Engineer: The target is lithostathine-1-alpha-like, from Rajidae: MPAASYTKDNVFIRAEKTWIEAQNFCRVEHSDLVSIQSLEENALVAQVLQSDMPAWIGLFNRHQSEYSWMWANGDEFIYSNWDNFYPMDYATMSVCVIMLNGRWKDVPCDFKFSFVCYRG

The starting nanobody, numbered sequentially along the chain, is: EVQLVESGGGLVQAGGSLRLSCAASGRTSSIKRMGWFRQAPGKERTFVARIRWNGDTTYYADSVKGRFTISRDNAKNTVYLQMNSLKPEDTAIYYCAALVELREAEFKTYWGQGTQVTVSS

Predicted complex (target, then binder):
């Protein structure tokens, strides 16, 4: 059977960091902040989190040359699970995304939260 | 704190119309959006329509586009849902909701108690 290099895990890191700090932490482990491409993947990420504990995921929006959502690892944005009334669509602010109880909320990237890496 | 009170629900024949109202009270100056959600028997609560509190931007679920209209009256701190061409599948408890900013980029959703809409064939 293939070695651990073919196994991917979602890893919850209980440490309060800004989104950039969290991304750097994840990248030191040769991974990135988690990307979510389906309802099934969303459920797997939600499983590693504690109830009522917000955590960064790898989604962000720079609001620079175009208004678009981007995954930190470069994955295409094809799936979303926004909470009620979200995204807030901040027109002039870079925003990053937390998961809370399986649903997504955009917030300022300089807020500090726990976060989810993937390990590849 | 924000309190929401819905009214205007009831029994109506298919093809009919109803107008729901939701009056907001309390710290209404911090409301950023208001909207309507509904819950059919045995199902999860789903989005129906929303409106920005300080603007004209509205959004609708595909299942209600062209039939339902959300509007607001800021003087009365009230949002409305005009429901036309009602169908039996519109039968649900309709909930008003308000998205309130507690502090910079920190939001909370407040819910009303719901009002029953029943559409008979």
């Amino acid at each position: 059977m293939p070695a651990a290099s073919y196994t991917k895990d979602n890893v919850f890191i209980r440490a309060e960091k800004t989104w950039i700090e969290a991304q750097n932490f994840c990248r030191v482990e040769h991974s990135d902040l988690v990307s979510i491409q389906s309802l099934e993947e969303n459920a797997l990420v939600a499983q590693v989190l504690q109830s009522d504990m917000p955590a960064w995921i790898g989604l962000f929006n720079r609001h620079q040359s175009e208004y678009s959502w981007m995954w930190a690892n470069g994955d295409e944005f094809i799936y979303s699970n926004w909470d009620n009334f979200y995204p807030m669509d901040y027109a002039t602010m870079s925003v990053c995304v937390i998961m809370l109880n399986g649903r997504w909320k955009d917030v300022p990237c300089d807020f500090k939260f726990s976060f989810v890496c993937y390990r590849g | 704190e924000v309190q929401l009170v819905e009214s205007g629900g009831g029994l109506v024949q298919a093809g009919g119309s109803l107008r729901l109202s939701c009056a907001a009270s309390g710290r209404t100056s911090s409301i950023k959006r208001m909207g309507w959600f509904r819950q059919a028997p045995g199902k999860e609560r789903t989005f129906v329509a929303r409106i920005r509190w300080n603007g004209d931007t509205t959004y609708y679920a595909d299942s209600v586009k062209g039939r339902f209209t959300i509007s607001r009256d800021n003087a009365k701190n009230t949002v409305y849902l005009q429901m036309n061409s009602l169908k039996p599948e519109d039968t649900a408890i309709y909930y008003c909701a308000a998205l309130v900013e507690l502090r910079e980029a920190e939001f909370k959703t407040y819910w009303g108690q719901g009002t029953q809409v029943t559409v008979s064939s």

Analyst: All structures and binding changes here are computed, and none is confirmed by measurement.

Engineer: Say we put L99F and F107L into the binder's CDR3. L99 rests against target F85 and M88, and F107 against target M88 and Y90. Gain, loss, or no real change in binding?

Analyst: A predicted loss. The mutant has no reliable pose, so contacts cannot explain it.

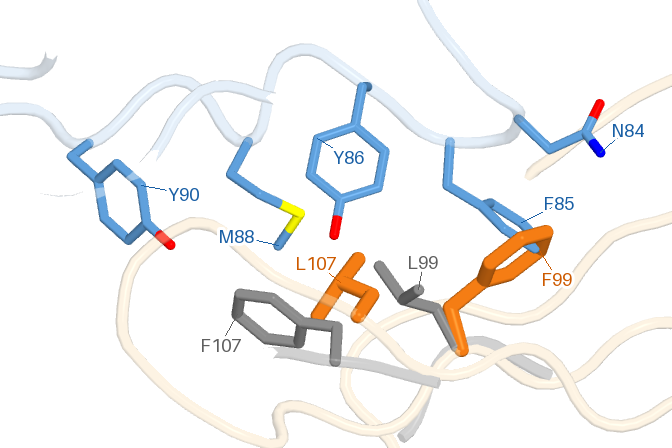
L99F and F107L overlaid on the earlier pose near target F85, M88 and Y90, with old side chains gray, new ones orange and target residues blue. Dashes in these pictures mark polar contacts in a single prediction; some don't hold up in repeat predictions, and the text doesn't count them.

Engineer: In CDR1, R33 touches target F85 and hydrogen-bonds to the backbone of F85, P87 and M88, while G35 grazes F85. True or false: with R33M and G35V, the binder no longer binds as well as the parent sequence.

Analyst: True, as predicted. The placement is uncertain, but methionine cannot supply arginine's hydrogen bonds, which may contribute.

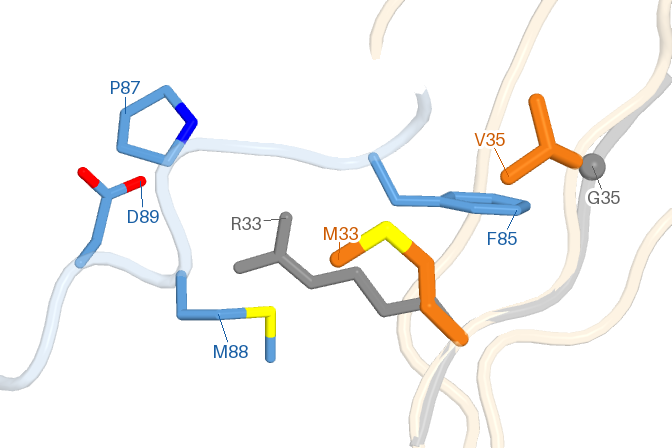
R33M and G35V on the earlier pose, with target F85, P87, M88 and D89.

Engineer: Are M34N and G35F in CDR1, with A98L in CDR3, likely to be harmful? All three old residues just brush target F85.

Analyst: Yes, likely harmful, with no dependable pose. Larger side chains at 35 and 98 might crowd F85.

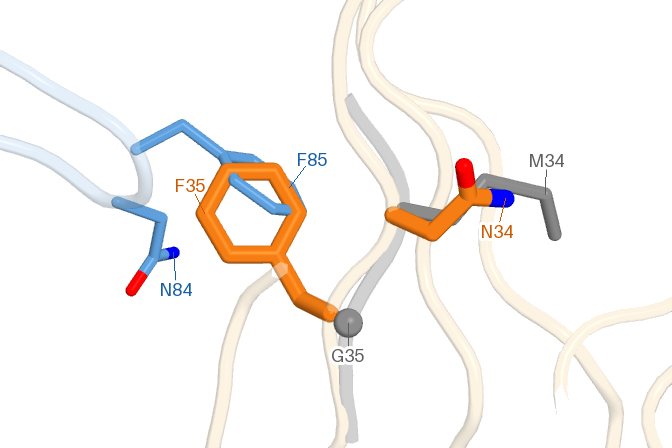
M34N and G35F on the earlier pose, beside target N84 and F85.

Engineer: Suppose L99Y and F107Y replace the binder's CDR3 contacts with target F85, M88 and Y90. Gain, loss, or no real change?

Analyst: A computed loss, without a trustworthy pose. The added hydroxyls may suit this hydrophobic patch poorly.

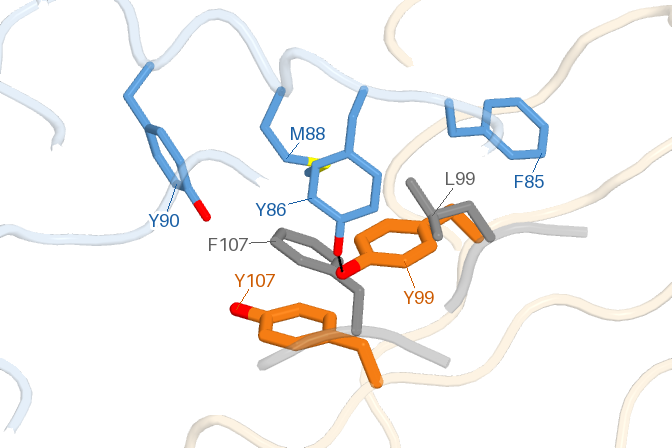
L99Y and F107Y near target F85, M88 and Y90.

Engineer: True or false: F107W alone, changing the ring against target M88 and Y90, weakens binding.

Analyst: True, it is predicted to bind less well. No convincing pose emerges; tryptophan may be too large here.

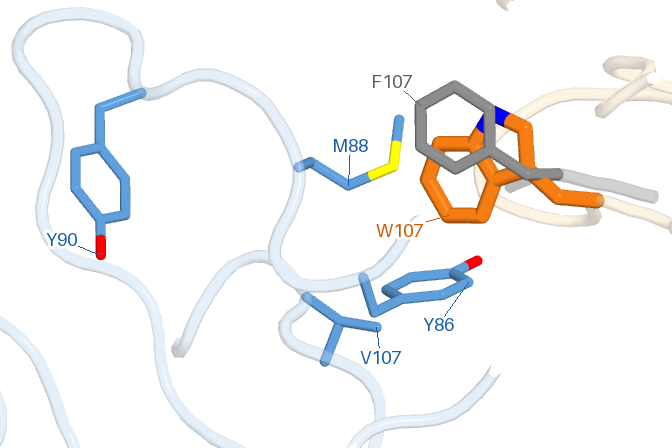
F107W near target Y86, M88 and Y90.

Engineer: Are R33S, E104V and F107L likely to hurt? R33 bonds to the target backbone, F107 meets M88 and Y90, and E104 in CDR3 skims target F111.

Analyst: Yes, likely harmful. The pose is unresolved, though serine probably cannot reach as far as arginine.

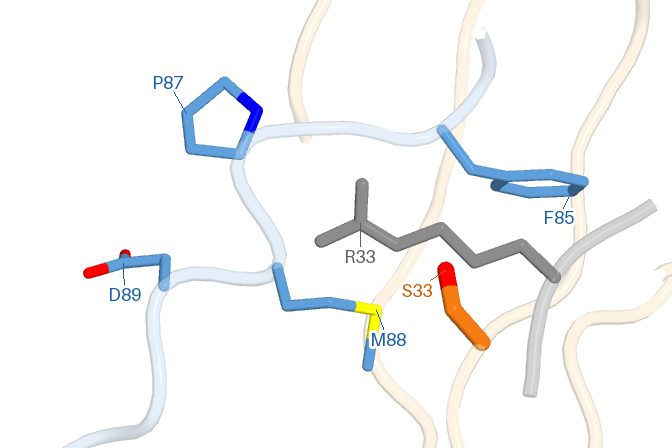
R33S near target F85, P87, M88 and D89.

Engineer: Take G35F, F107M and T109S. G35 lightly touches target F85, T109 in CDR3 leans on it, and F107 meets M88 and Y90. Gain, loss, or no real change?

Analyst: A predicted loss. With no credible pose, the cause is unclear, and the starting design stays the parent sequence.

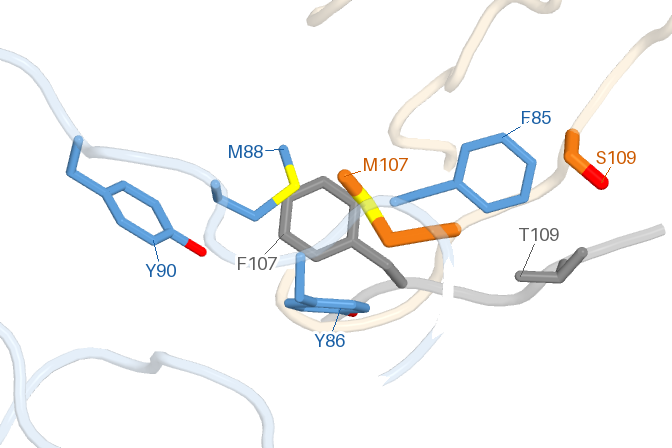
F107M and T109S near target F85, M88 and Y90.

Engineer: In CDR1, K32 has no steady target contact, while R33 bonds to the backbone of F85, P87 and M88. True or false: K32Y with R33Y weakens binding.

Analyst: False; predicted binding is far better, and this becomes the parent sequence. Y32 lies against target M88. Y33 contacts F85, M88 and D89, and hydrogen-bonds to the D89 backbone. Binder R50 now bonds to the F85 and P87 backbone, although binder F107 loses Y90. The rings probably cover the hydrophobic loop while R50 takes over some of arginine 33's role. The two substitutions cannot be credited separately.

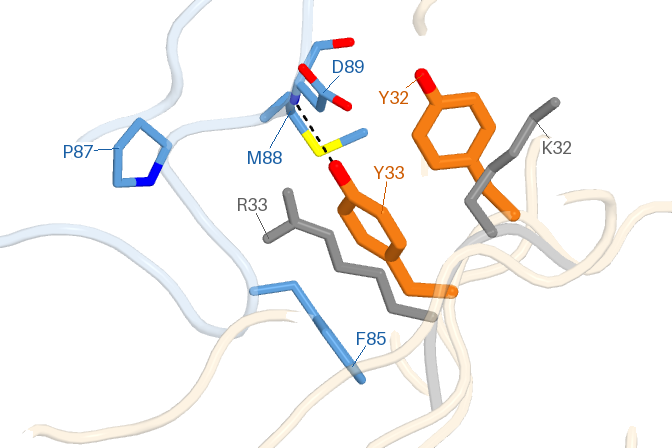
K32Y and R33Y with target F85, P87, M88 and D89.

Engineer: Are Y33F, R50S and L99R likely to be harmful? Y33 and CDR2's R50 bond to the target backbone, and L99 covers F85 and M88.

Analyst: Yes, likely very harmful, with no reliable pose. Removing hydrogen-bonding groups and putting a charge against hydrophobic residues could both matter.

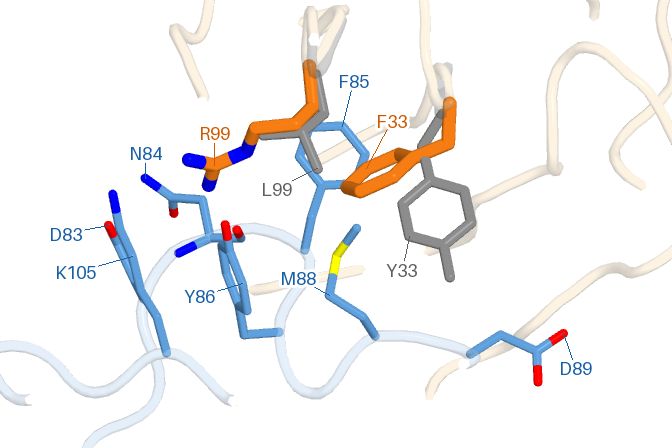
Y33F and L99R on the earlier pose, near target F85, M88 and D89.

Engineer: Say we make Y32K, G35E and A98G. Y32 touches target M88, and the other two graze F85. Gain, loss, or no real change?

Analyst: A large predicted loss. The placement is uncertain, but losing the ring on M88 or adding a charge near F85 might be responsible.

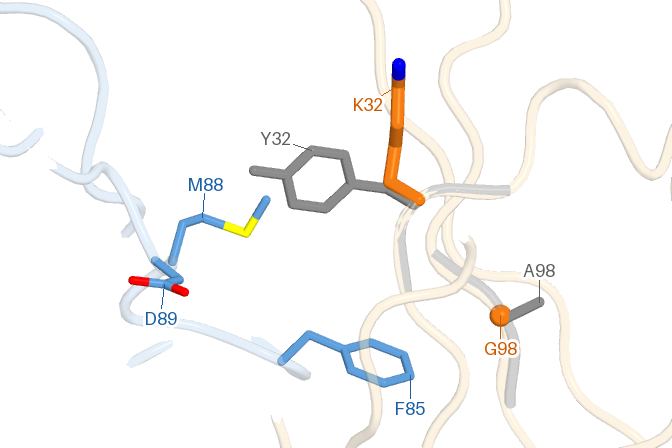
Y32K and A98G on the earlier pose, near target F85, M88 and D89.

Engineer: A105 in the binder's CDR3 currently touches target F111. True or false: A105F weakens binding.

Analyst: False; it is predicted to bind better and is carried forward. F105 reaches target Y90, M93, P108 and F111, apparently filling a hydrophobic patch that alanine leaves mostly uncovered. In this parent sequence, binder Y32 and Y33 also hydrogen-bond to target D89, and R52 forms a salt bridge with it.

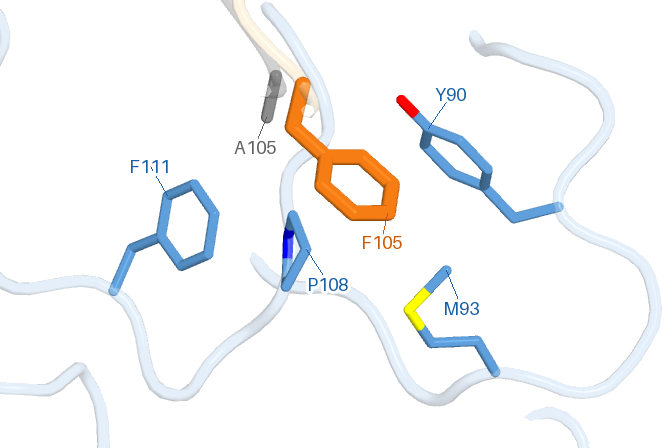
A105F with target Y90, M93, P108 and F111.

Engineer: Are Y33F, A98P and T109V likely to hurt? Y33 bonds to target D89, A98 brushes F85, and T109 rests on F85.

Analyst: Yes, likely by a wide margin. F33 keeps F85 and M88 but loses D89, as do binder Y32 and R52. V109 still meets F85, while P98 and neighboring A97 no longer do. The missing hydroxyl may unravel the D89 network, though proline could also distort CDR3.

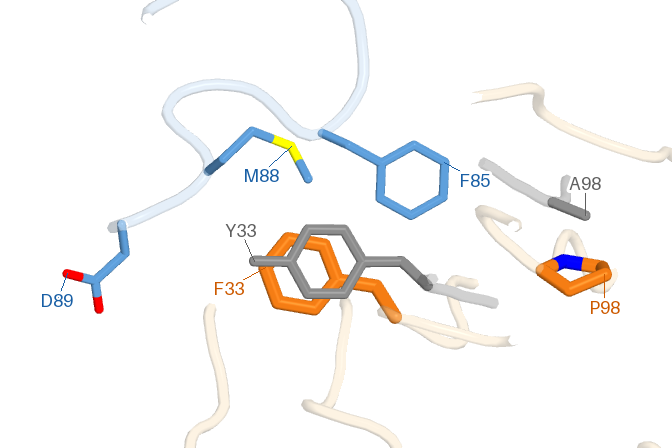
Y33F and A98P near target F85, M88 and D89.

Engineer: Consider F107P, where the binder's ring now touches only target M88. Gain, loss, or no real change?

Analyst: A large computed loss. Proline keeps M88, and binder E101 gains a hydrogen bond to Y90, but both CDR1 tyrosines lose their bonds to D89. A reshaped CDR3 may be disturbing the neighboring loop's fit.

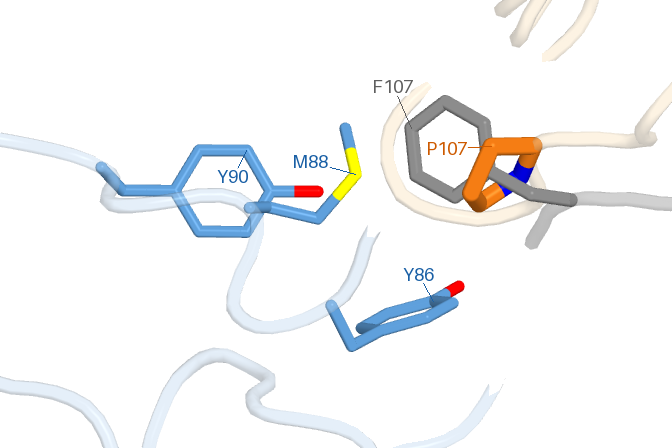
F107P near target Y86, M88 and Y90.

Engineer: True or false: Y33M alone, replacing the residue that contacts target F85, M88 and D89, weakens binding.

Analyst: True, and the predicted drop is large. M33 retains only F85, and binder Y32 and R52 also lose D89. Tyrosine here seems to support its neighbors' bonds as well as its own.

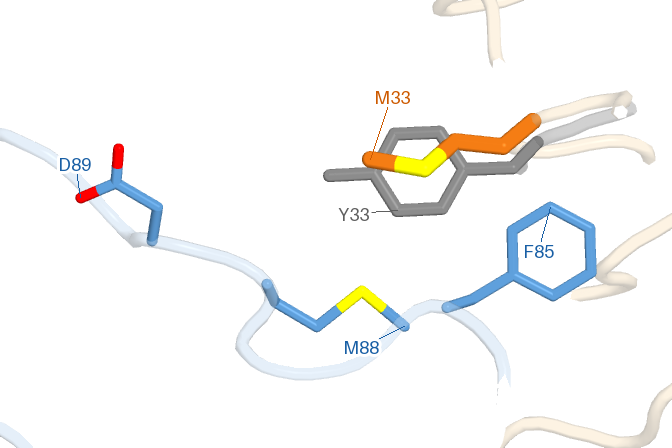
Y33M near target F85, M88 and D89.

Engineer: Are Y33F and F105R likely to be harmful? Y33 bonds to target D89, and F105 spans Y90, M93, P108 and F111.

Analyst: Yes, likely very harmful. R105 loses Y90 but keeps the other three, and positions 32, 33 and 52 all lose D89. That again suggests the hydroxyl matters, although a charge in the hydrophobic patch may add to the cost.

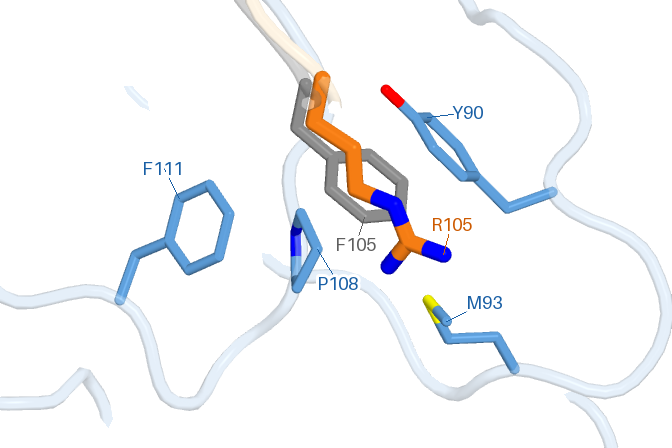
F105R with target Y90, M93, P108 and F111.

Engineer: Say we combine N54R and Y59K in CDR2 with T109D. Neither CDR2 residue steadily contacts the target, and T109 sits against F85. Gain, loss, or no real change?

Analyst: A predicted gain, giving a new parent sequence. D109 trades F85 for a hydrogen bond to target N84, K59 grazes P87, and R54 has no steady contact. The new bond is a plausible reason, but no mutant isolates it.

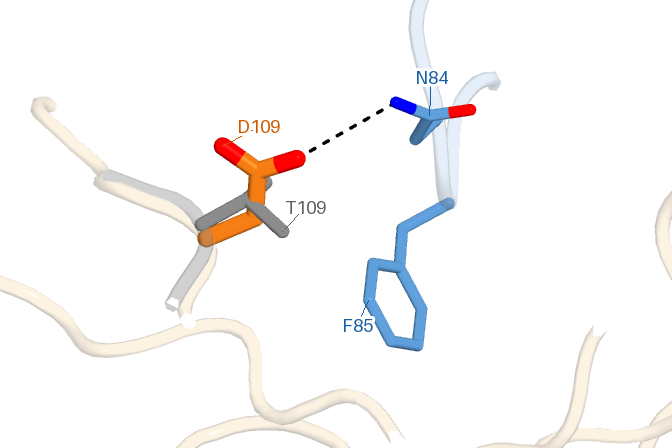
T109D beside target N84 and F85.

Engineer: Y33 and R52 both engage target D89, and G35 brushes F85. True or false: Y33M, G35Q and R52S together weaken binding.

Analyst: True, predicted binding is far worse, and the pose changes. M33 and Q35 have no steady contacts, while S52 touches target G74 and bonds to D75. Losing two partners of D89 probably frees the binder to settle elsewhere.

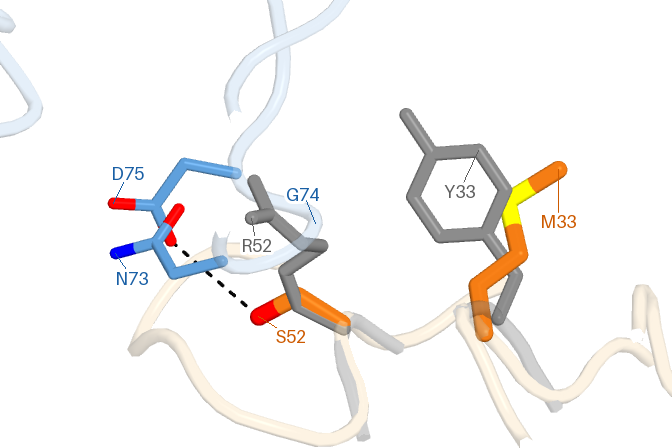
Y33M and R52S with the old binder laid onto the new pose, near target N73, G74 and D75.

Engineer: Is A97M likely to be harmful? That CDR3 alanine sits against target F85.

Analyst: Yes, likely very harmful. There is no dependable pose, but methionine probably takes space that F85 needs.

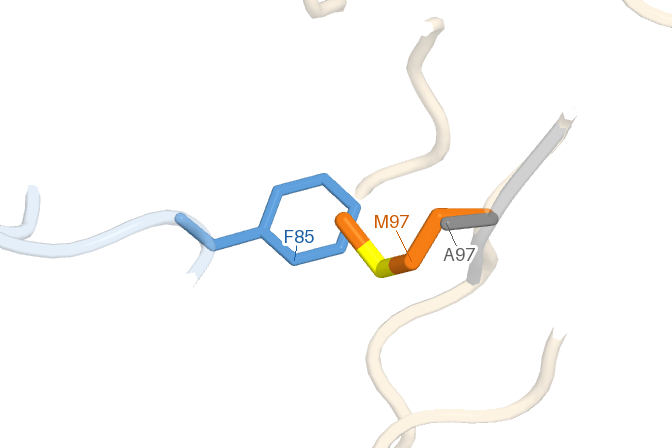
A97M on the earlier pose, beside target F85.

Engineer: Which design is best overall?

Analyst: The one carrying K32Y, R33Y, N54R, Y59K, A105F and T109D, with a confidently modelled interface and far better predicted binding than the start: EVQLVESGGGLVQAGGSLRLSCAASGRTSSIYYMGWFRQAPGKERTFVARIRWRGDTTKYADSVKGRFTISRDNAKNTVYLQMNSLKPEDTAIYYCAALVELREFEFKDYWGQGTQVTVSS

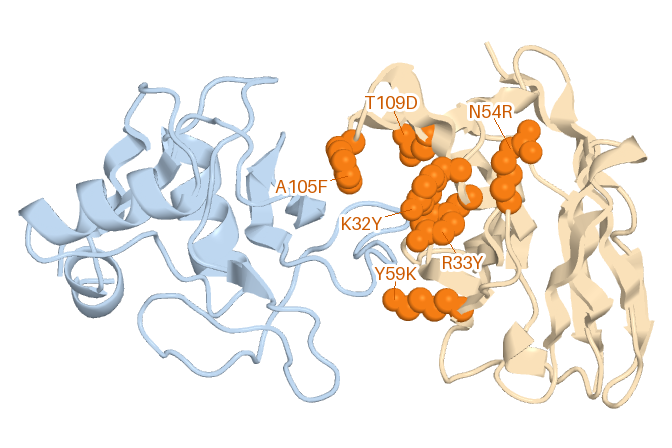
The final complex, with the target pale blue, the binder pale orange and side chains that differ from the start as orange spheres.

Engineer: What does this target want from a binder?

Analyst: The predictions favor hydrophobic cover for target F85 and M88, with polar partners around it. Binder F37, a small A97 and L99 surround F85, while L99, F107 and tyrosines at 32 and 33 cover M88. Those tyrosines and R52 hold target D89, and R50 bonds to the loop's backbone. Phenylalanine at binder 105 suits the patch of Y90, M93, P108 and F111. At the edge, D109 bonds to target N84, which framework F37 and W111 also touch.

The predictions argue against replacing Y33 or F107 and against enlarging A97. Mutants changing G35, A98 or L99 also fare worse, though always alongside other substitutions, so that warning is less certain.